Target, a Mur ligase C-terminal domain-containing protein from Alphaproteobacteria: MGKIGSVSFVNDSKATNAEAAEKALTSFENIFWIAGGREKAGGIASLEPHFGRISRAFLIGEARDSFAKTLTGGVPTVLCENLAQATVAAAEAARRAGGDAVVLLSPAAASFDQFTSFEVRGDTFRDAVTTLIAETK

Starting binder, an antibody Fv made of a heavy chain (HC) and a light chain (LC): VH: EVQLVESGGGLVQPGGSLRLSCAASGFTDDYYSFHWVRQAPGKGLEWVASIDTSSGSTSYADSVKGRFTISADTSKNTAYLQMNSLRAEDTAVYYCARDDLYTVAGDYLVYWGQGTLVTVSS VL: DIQMTQSPSSLSASVGDRVTITCRASQSIMFSLAWYQQKPGKAPKLLIYSAIFLASGVPSRFSGSRSGTDFTLTISSLQPEDFATYYCQQFYDDPSTFGQGTKVEIK

Mur ligases help build the bacterial cell wall. The site on this one was formed mainly by two helices. One carried Ala84, Gln85, Val88, Ala89, Glu92, Ala93, Arg95 and Arg96, and the other Thr131, Leu132, Glu135 and Thr136. Beside them lay strand residues, among them Val78, Leu79 and Cys80, and a loop with Pro76. The surface was therefore mixed, with greasy patches around Val88, Leu132 and Val78, and charged groups at Glu92, Glu135, Arg95 and Arg96.

In the starting model, HC Tyr31 lay against target Pro76, and HC Ala105 against Phe58, Val78 and Ala89. HC Asp107 formed a salt bridge with target Arg96. HC Tyr108, LC Ser32 and LC Ser50 all hydrogen-bonded to target Glu92. LC Phe31 and LC Phe53 covered Val88, while LC Arg66 paired with Glu135. Residues are numbered sequentially along each chain.

All structures and outcomes here were computed, not measured: each effect came from comparing how well a model rated the predicted interfaces. Each trial changed the working design, meaning the best one so far, and a replacement was carried forward only if it improved the prediction.

The first trial was M30L in the first light-chain loop, CDR-L1. LC Met30 rested against target Thr136. Predicted binding was essentially unchanged, and methionine stayed. The modelled leucine touched Glu135 as well as Thr136. Both side chains are nonpolar and similar in size, which probably explains the small effect.

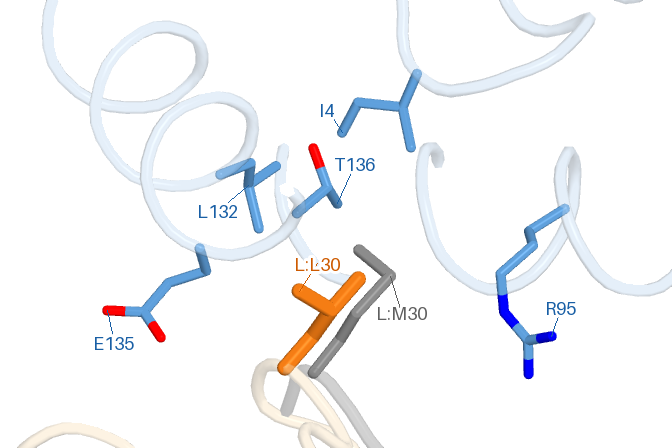
M30L in the light chain, with the old side chain in gray, the new one in orange and target residues, including Glu135 and Thr136, in blue. Throughout, dashed lines are the polar contacts of just the one model drawn; a bond that most other predictions lack is treated as absent in the text.

The second trial was V104P in CDR-H3, the long third loop of the heavy chain. HC Val104 had no steady contact with the target. With proline there, predicted binding was stronger, and V104P entered the working design. HC Pro104 lay against target Val78, Cys80 and Gln85. Elsewhere, HC Asp107 and HC Tyr108 now also packed against Arg96 and Glu92, and LC Phe31 reached Thr131. The gain may reflect new nonpolar contact with the strand.

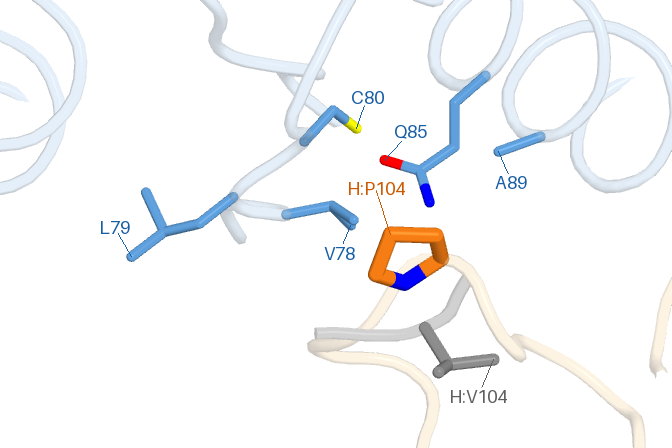
V104P in the heavy chain, near target Val78, Cys80 and Gln85.

The third trial paired D107F in CDR-H3 with F91V in CDR-L3. HC Asp107 held its salt bridge with target Arg96 and packed on it, while the backbone of LC Phe91 hydrogen-bonded to the same arginine. The pair gave stronger predicted binding, and both replacements were kept. HC Phe107 gave up the salt bridge but spread over Glu92, Ala93 and Arg96. LC Val91 kept the backbone hydrogen bond, whereas LC Ser28 lost one to the backbone of Glu135. The broad phenyl ring may have more than repaid the lost charge pair, but the two replacements were not tested apart.

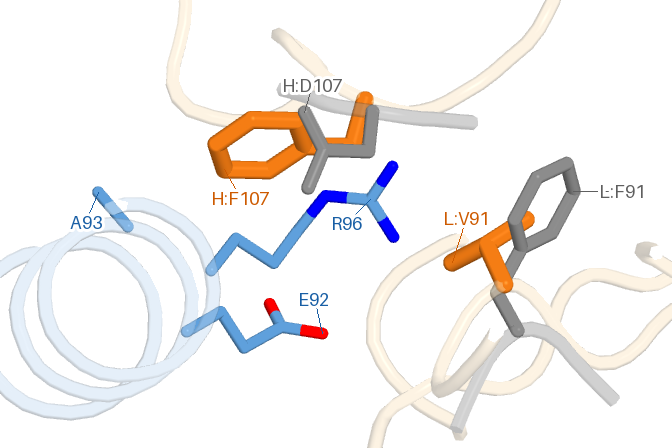
D107F in the heavy chain and F91V in the light chain, with target Glu92, Ala93 and Arg96.

The fourth trial was F31L in CDR-L1. LC Phe31 packed against target Val88, Thr131 and Leu132. Predicted binding was again stronger, so leucine joined the working design. LC Leu31 still touched Val88 and Leu132 but no longer Thr131. A smaller, flexible nonpolar side chain seems to suit this patch, even with one contact fewer.

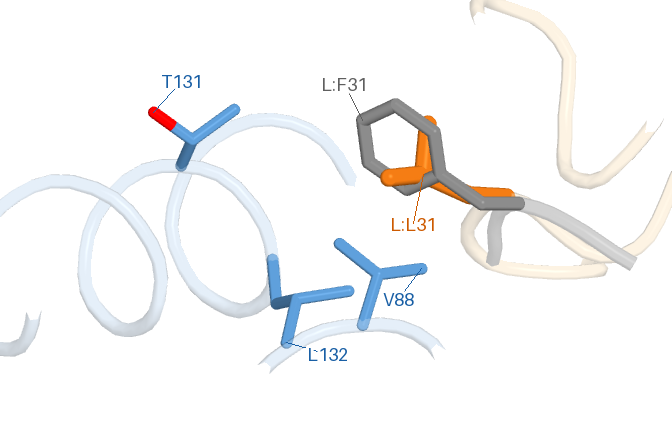
F31L in the light chain, against target Val88, Thr131 and Leu132.

The fifth trial combined S32Y in CDR-L1 with S50G in CDR-L2. Both light-chain serines hydrogen-bonded to target Glu92. Predicted binding was much weaker, and both serines were retained. LC Tyr32 packed on Glu92 and Arg95 without the earlier hydrogen bond, and LC Gly50 had no steady contact. LC Ser28 regained its hydrogen bond to the backbone of Glu135, evidently too little to compensate. Losing two polar contacts with one acidic residue is a plausible cause, though the pair does not show which loss mattered more.

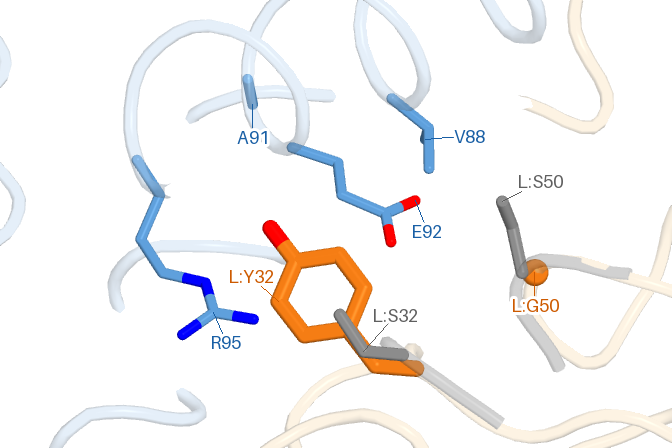
S32Y and S50G in the light chain, around target Glu92 and Arg95.

The sixth trial joined L31H and S32R, neighbors in CDR-L1. LC Leu31 covered target Val88 and Leu132, and LC Ser32 hydrogen-bonded to Glu92. The result was much weaker predicted binding, and the working design stood. The model could not place the altered loop reliably, so its new contacts cannot be described. Histidine is more polar than leucine and so a doubtful match for the greasy patch. Arginine's charge might have been expected to attract Glu92, so charge alone does not account for the loss.

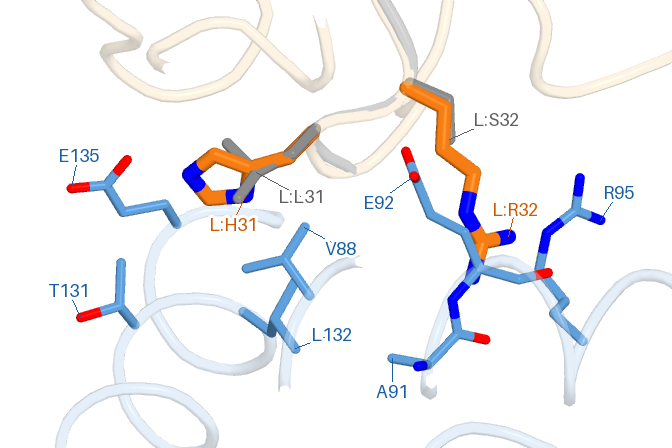
L31H and S32R in the light chain, laid onto the earlier pose near target Val88, Glu92 and Leu132.

The seventh trial returned to CDR-L2 with S50T alone. LC Ser50 hydrogen-bonded to target Glu92. Adding a single methyl group left predicted binding much weaker, and serine remained. LC Thr50 made only slight contact with Val88 and Glu92. LC Met30 lost its contact with Ile4, and LC Leu31 its contact with Leu132, while the backbone of HC Leu101 gained a hydrogen bond to Arg56. Threonine also has a hydroxyl, so the extra bulk is the likelier problem.

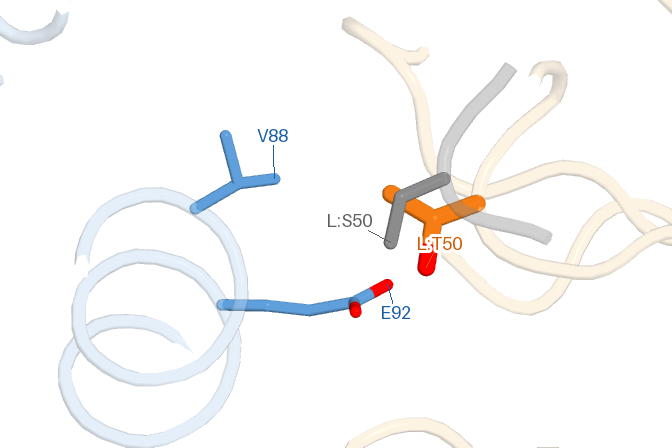
S50T in the light chain, beside target Val88 and Glu92.

The eighth trial was Y92F in CDR-L3. LC Tyr92 packed on target Arg95 and hydrogen-bonded to it through its backbone. Predicted binding held level, and tyrosine was kept. LC Phe92 preserved both contacts. The ring and backbone appear to do the work here, with the tyrosine hydroxyl adding little.

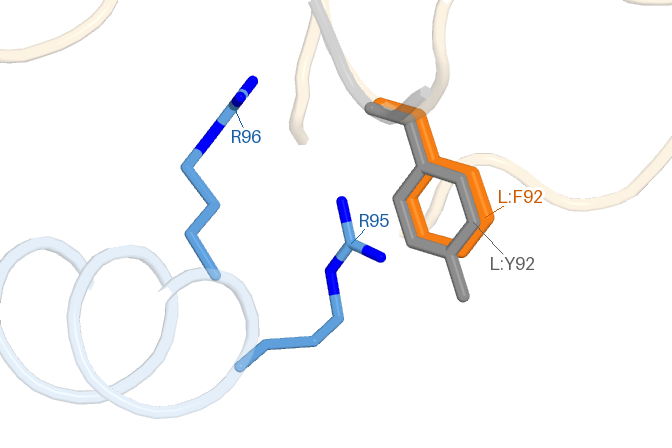
Y92F in the light chain, next to target Arg95 and Arg96.

The ninth trial was L31Y in CDR-L1. LC Leu31 sat on target Val88 and Leu132. Tyrosine made predicted binding weaker, though not drastically so, and leucine stayed. LC Tyr31 touched the same two residues, and HC Pro104 even gained contact with Leu79. The contact list therefore does not explain the drop. Tyrosine's greater size and polarity may fit this patch less well.

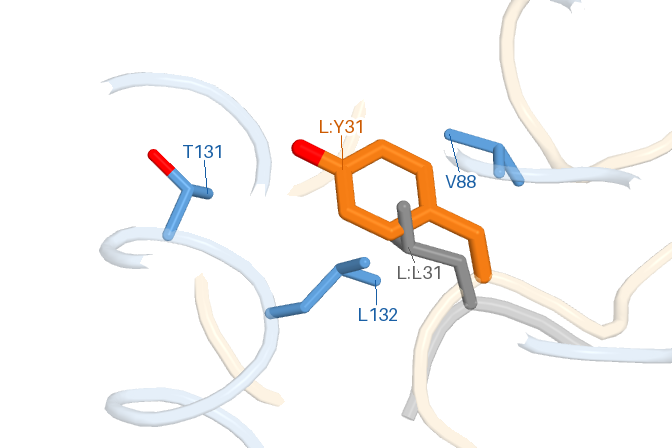
L31Y in the light chain, against target Val88, Thr131 and Leu132.

The tenth trial paired Y108L in CDR-H3 with S32R in CDR-L1. HC Tyr108 packed on target Glu92 and hydrogen-bonded to it, and LC Ser32 hydrogen-bonded to the same residue. Predicted binding was much weaker, and neither replacement was kept. Again the model gave no dependable placement for the new side chains. Leucine's side chain cannot form a hydrogen bond, which may have contributed, but the trial does not separate the two changes.

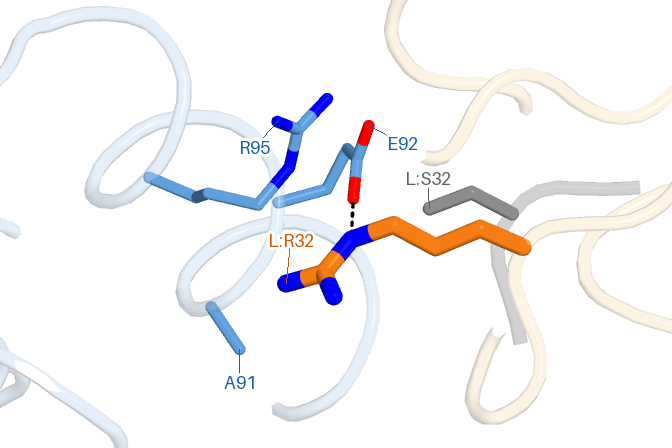
S32R in the light chain, with target Glu92 and Arg95 nearby.

The eleventh trial was F53T in CDR-L2. LC Phe53 packed against target Gln85 and Val88. Its replacement brought much weaker predicted binding, so phenylalanine remained. LC Thr53 found no steady contact, and the whole pose shifted. HC Pro104 moved off Val78 and Cys80 onto Ala89, and HC Tyr102 exchanged its backbone pairing with Leu79 for side-chain packing there, joined by HC Leu101. The small, partly polar threonine probably could not fill the space left by the ring.

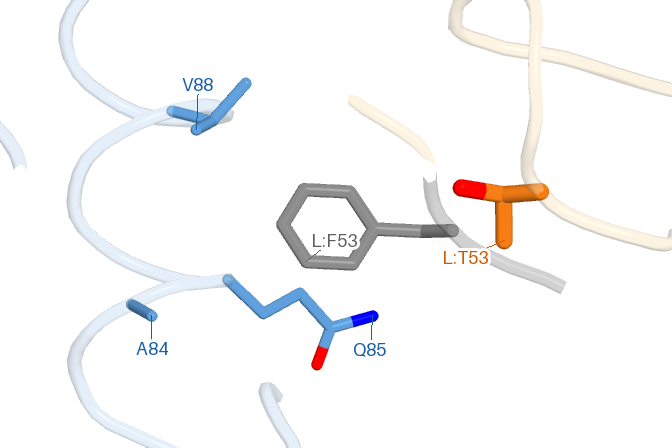
F53T in the light chain, near target Ala84, Gln85 and Val88.

The twelfth trial tested F53L at the same position, where LC Phe53 still covered target Gln85 and Val88. Even this nonpolar replacement gave much weaker predicted binding, and it was dropped. LC Leu53 kept Gln85 but lost Val88, and LC Leu31 lost Leu132. Being greasy was apparently not enough; the breadth of the aromatic ring seems to matter.

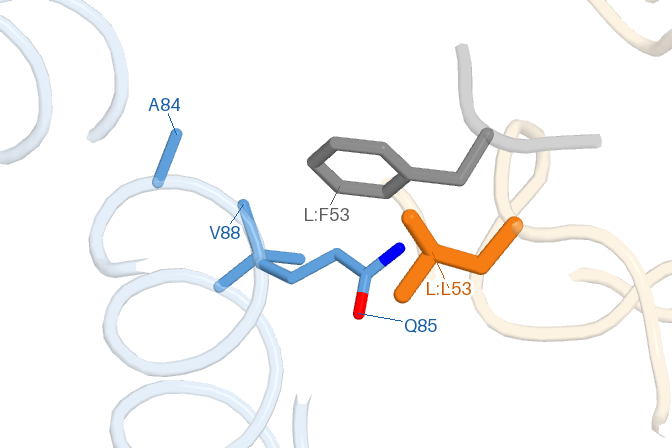
F53L in the light chain, near target Ala84, Gln85 and Val88.

The thirteenth trial was Y31H in CDR-H1, where HC Tyr31 rested on target Pro76. Predicted binding barely moved, and tyrosine stayed. HC His31 had no steady contact with the target, which suggests that the original one contributed little.

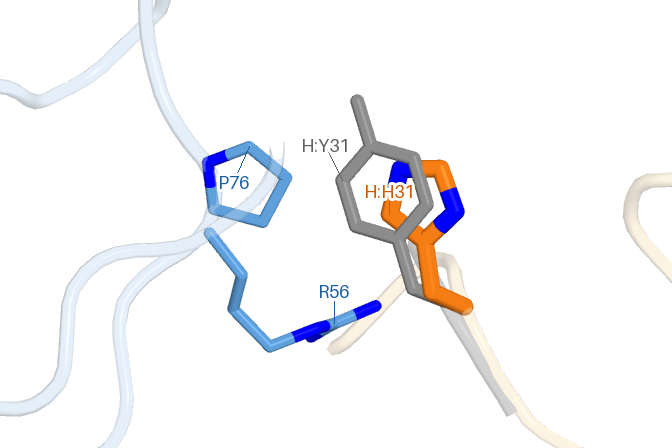
Y31H in the heavy chain, close to target Arg56 and Pro76.

The fourteenth trial was Y102F in CDR-H3. HC Tyr102 and target Leu79 were joined backbone to backbone by a hydrogen bond. There was no meaningful change in predicted binding, and the working design was left alone. HC Phe102 kept the same bond, as might be expected when only a side-chain hydroxyl is removed.

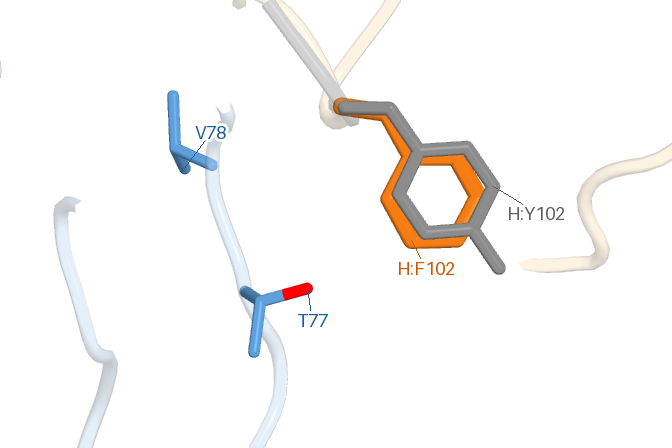
Y102F in the heavy chain, with target Thr77 and Val78.

The fifteenth trial combined L101D in CDR-H3 with Y92W in CDR-L3. HC Leu101 made only faint contact with target Arg56, Thr77 and Val78, while LC Tyr92 packed on Arg95 and bonded to it through its backbone. Predicted binding was much weaker, and both replacements were rejected. HC Asp101 still made only faint contacts, now with Thr77, Val78 and Leu79. LC Trp92 kept its contacts with Arg95 and added a backbone hydrogen bond to Arg96. However, the pose shifted: HC Tyr102 lost its backbone bond to Leu79, and HC Pro104 left Val78 and Cys80. New contacts, including a salt bridge from LC Asp94 to Arg96, did not make up for this. Which replacement caused the shift is unclear.

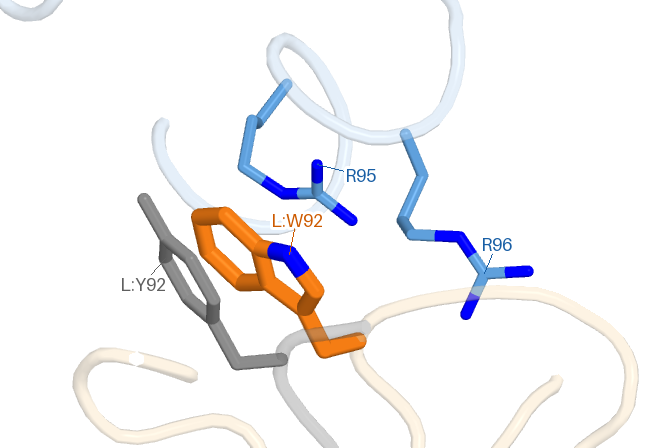
Y92W in the light chain, with target Arg95 and Arg96.

The best design overall was the one reached with F31L, carrying V104P and D107F in the heavy chain and F31L and F91V in the light chain. Its predicted binding was much stronger than the starting antibody's: VH: EVQLVESGGGLVQPGGSLRLSCAASGFTDDYYSFHWVRQAPGKGLEWVASIDTSSGSTSYADSVKGRFTISADTSKNTAYLQMNSLRAEDTAVYYCARDDLYTPAGFYLVYWGQGTLVTVSS VL: DIQMTQSPSSLSASVGDRVTITCRASQSIMLSLAWYQQKPGKAPKLLIYSAIFLASGVPSRFSGSRSGTDFTLTISSLQPEDFATYYCQQVYDDPSTFGQGTKVEIK

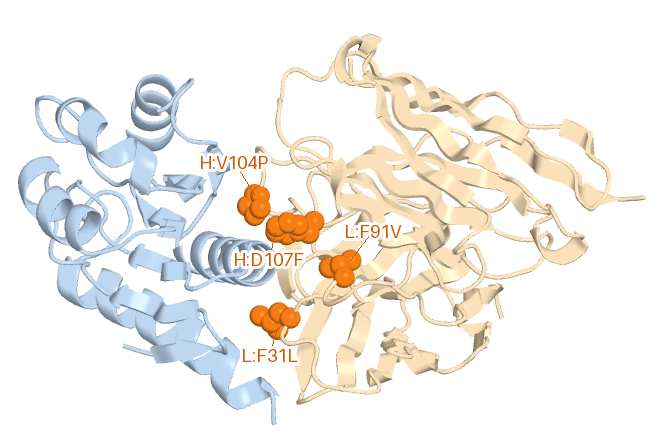
The whole final complex, with the target in pale blue, the binder in pale orange and the side chains that differ from the start as orange spheres.

What the predictions favor at this site is a nonpolar core ringed by well-placed polar contacts. LC position 53 wants a phenylalanine over target Gln85 and Val88, since both threonine and leucine failed there. LC position 31 wants a compact nonpolar side chain against Val88 and Leu132; leucine was preferred to phenylalanine and tyrosine, and histidine fared badly in a paired trial. HC Pro104 adds useful contact with Val78, Cys80 and Gln85.

Around target Glu92, the predictions favor small hydrogen-bonding side chains from the light chain. At LC position 50, even threonine was too much of a change. LC Ser32 and HC Tyr108 also look worth keeping, but they were altered only alongside other residues, so their separate value is unproven. HC Phe107 beside Glu92, Ala93 and Arg96 came with LC Val91, and credit for that gain must be shared.

At LC position 92, an aromatic ring on Arg95 with the backbone bond intact is enough, and phenylalanine serves about as well as tyrosine. LC position 30 accepts methionine or leucine, HC position 102 tyrosine or phenylalanine, and HC position 31 tyrosine or histidine. What to avoid is shrinking the ring at LC 53, adding bulk at LC 50, and placing polar or larger aromatic groups at LC 31. Arginine at LC 32 and aspartate at HC 101 also call for caution, although each was tried only in combination.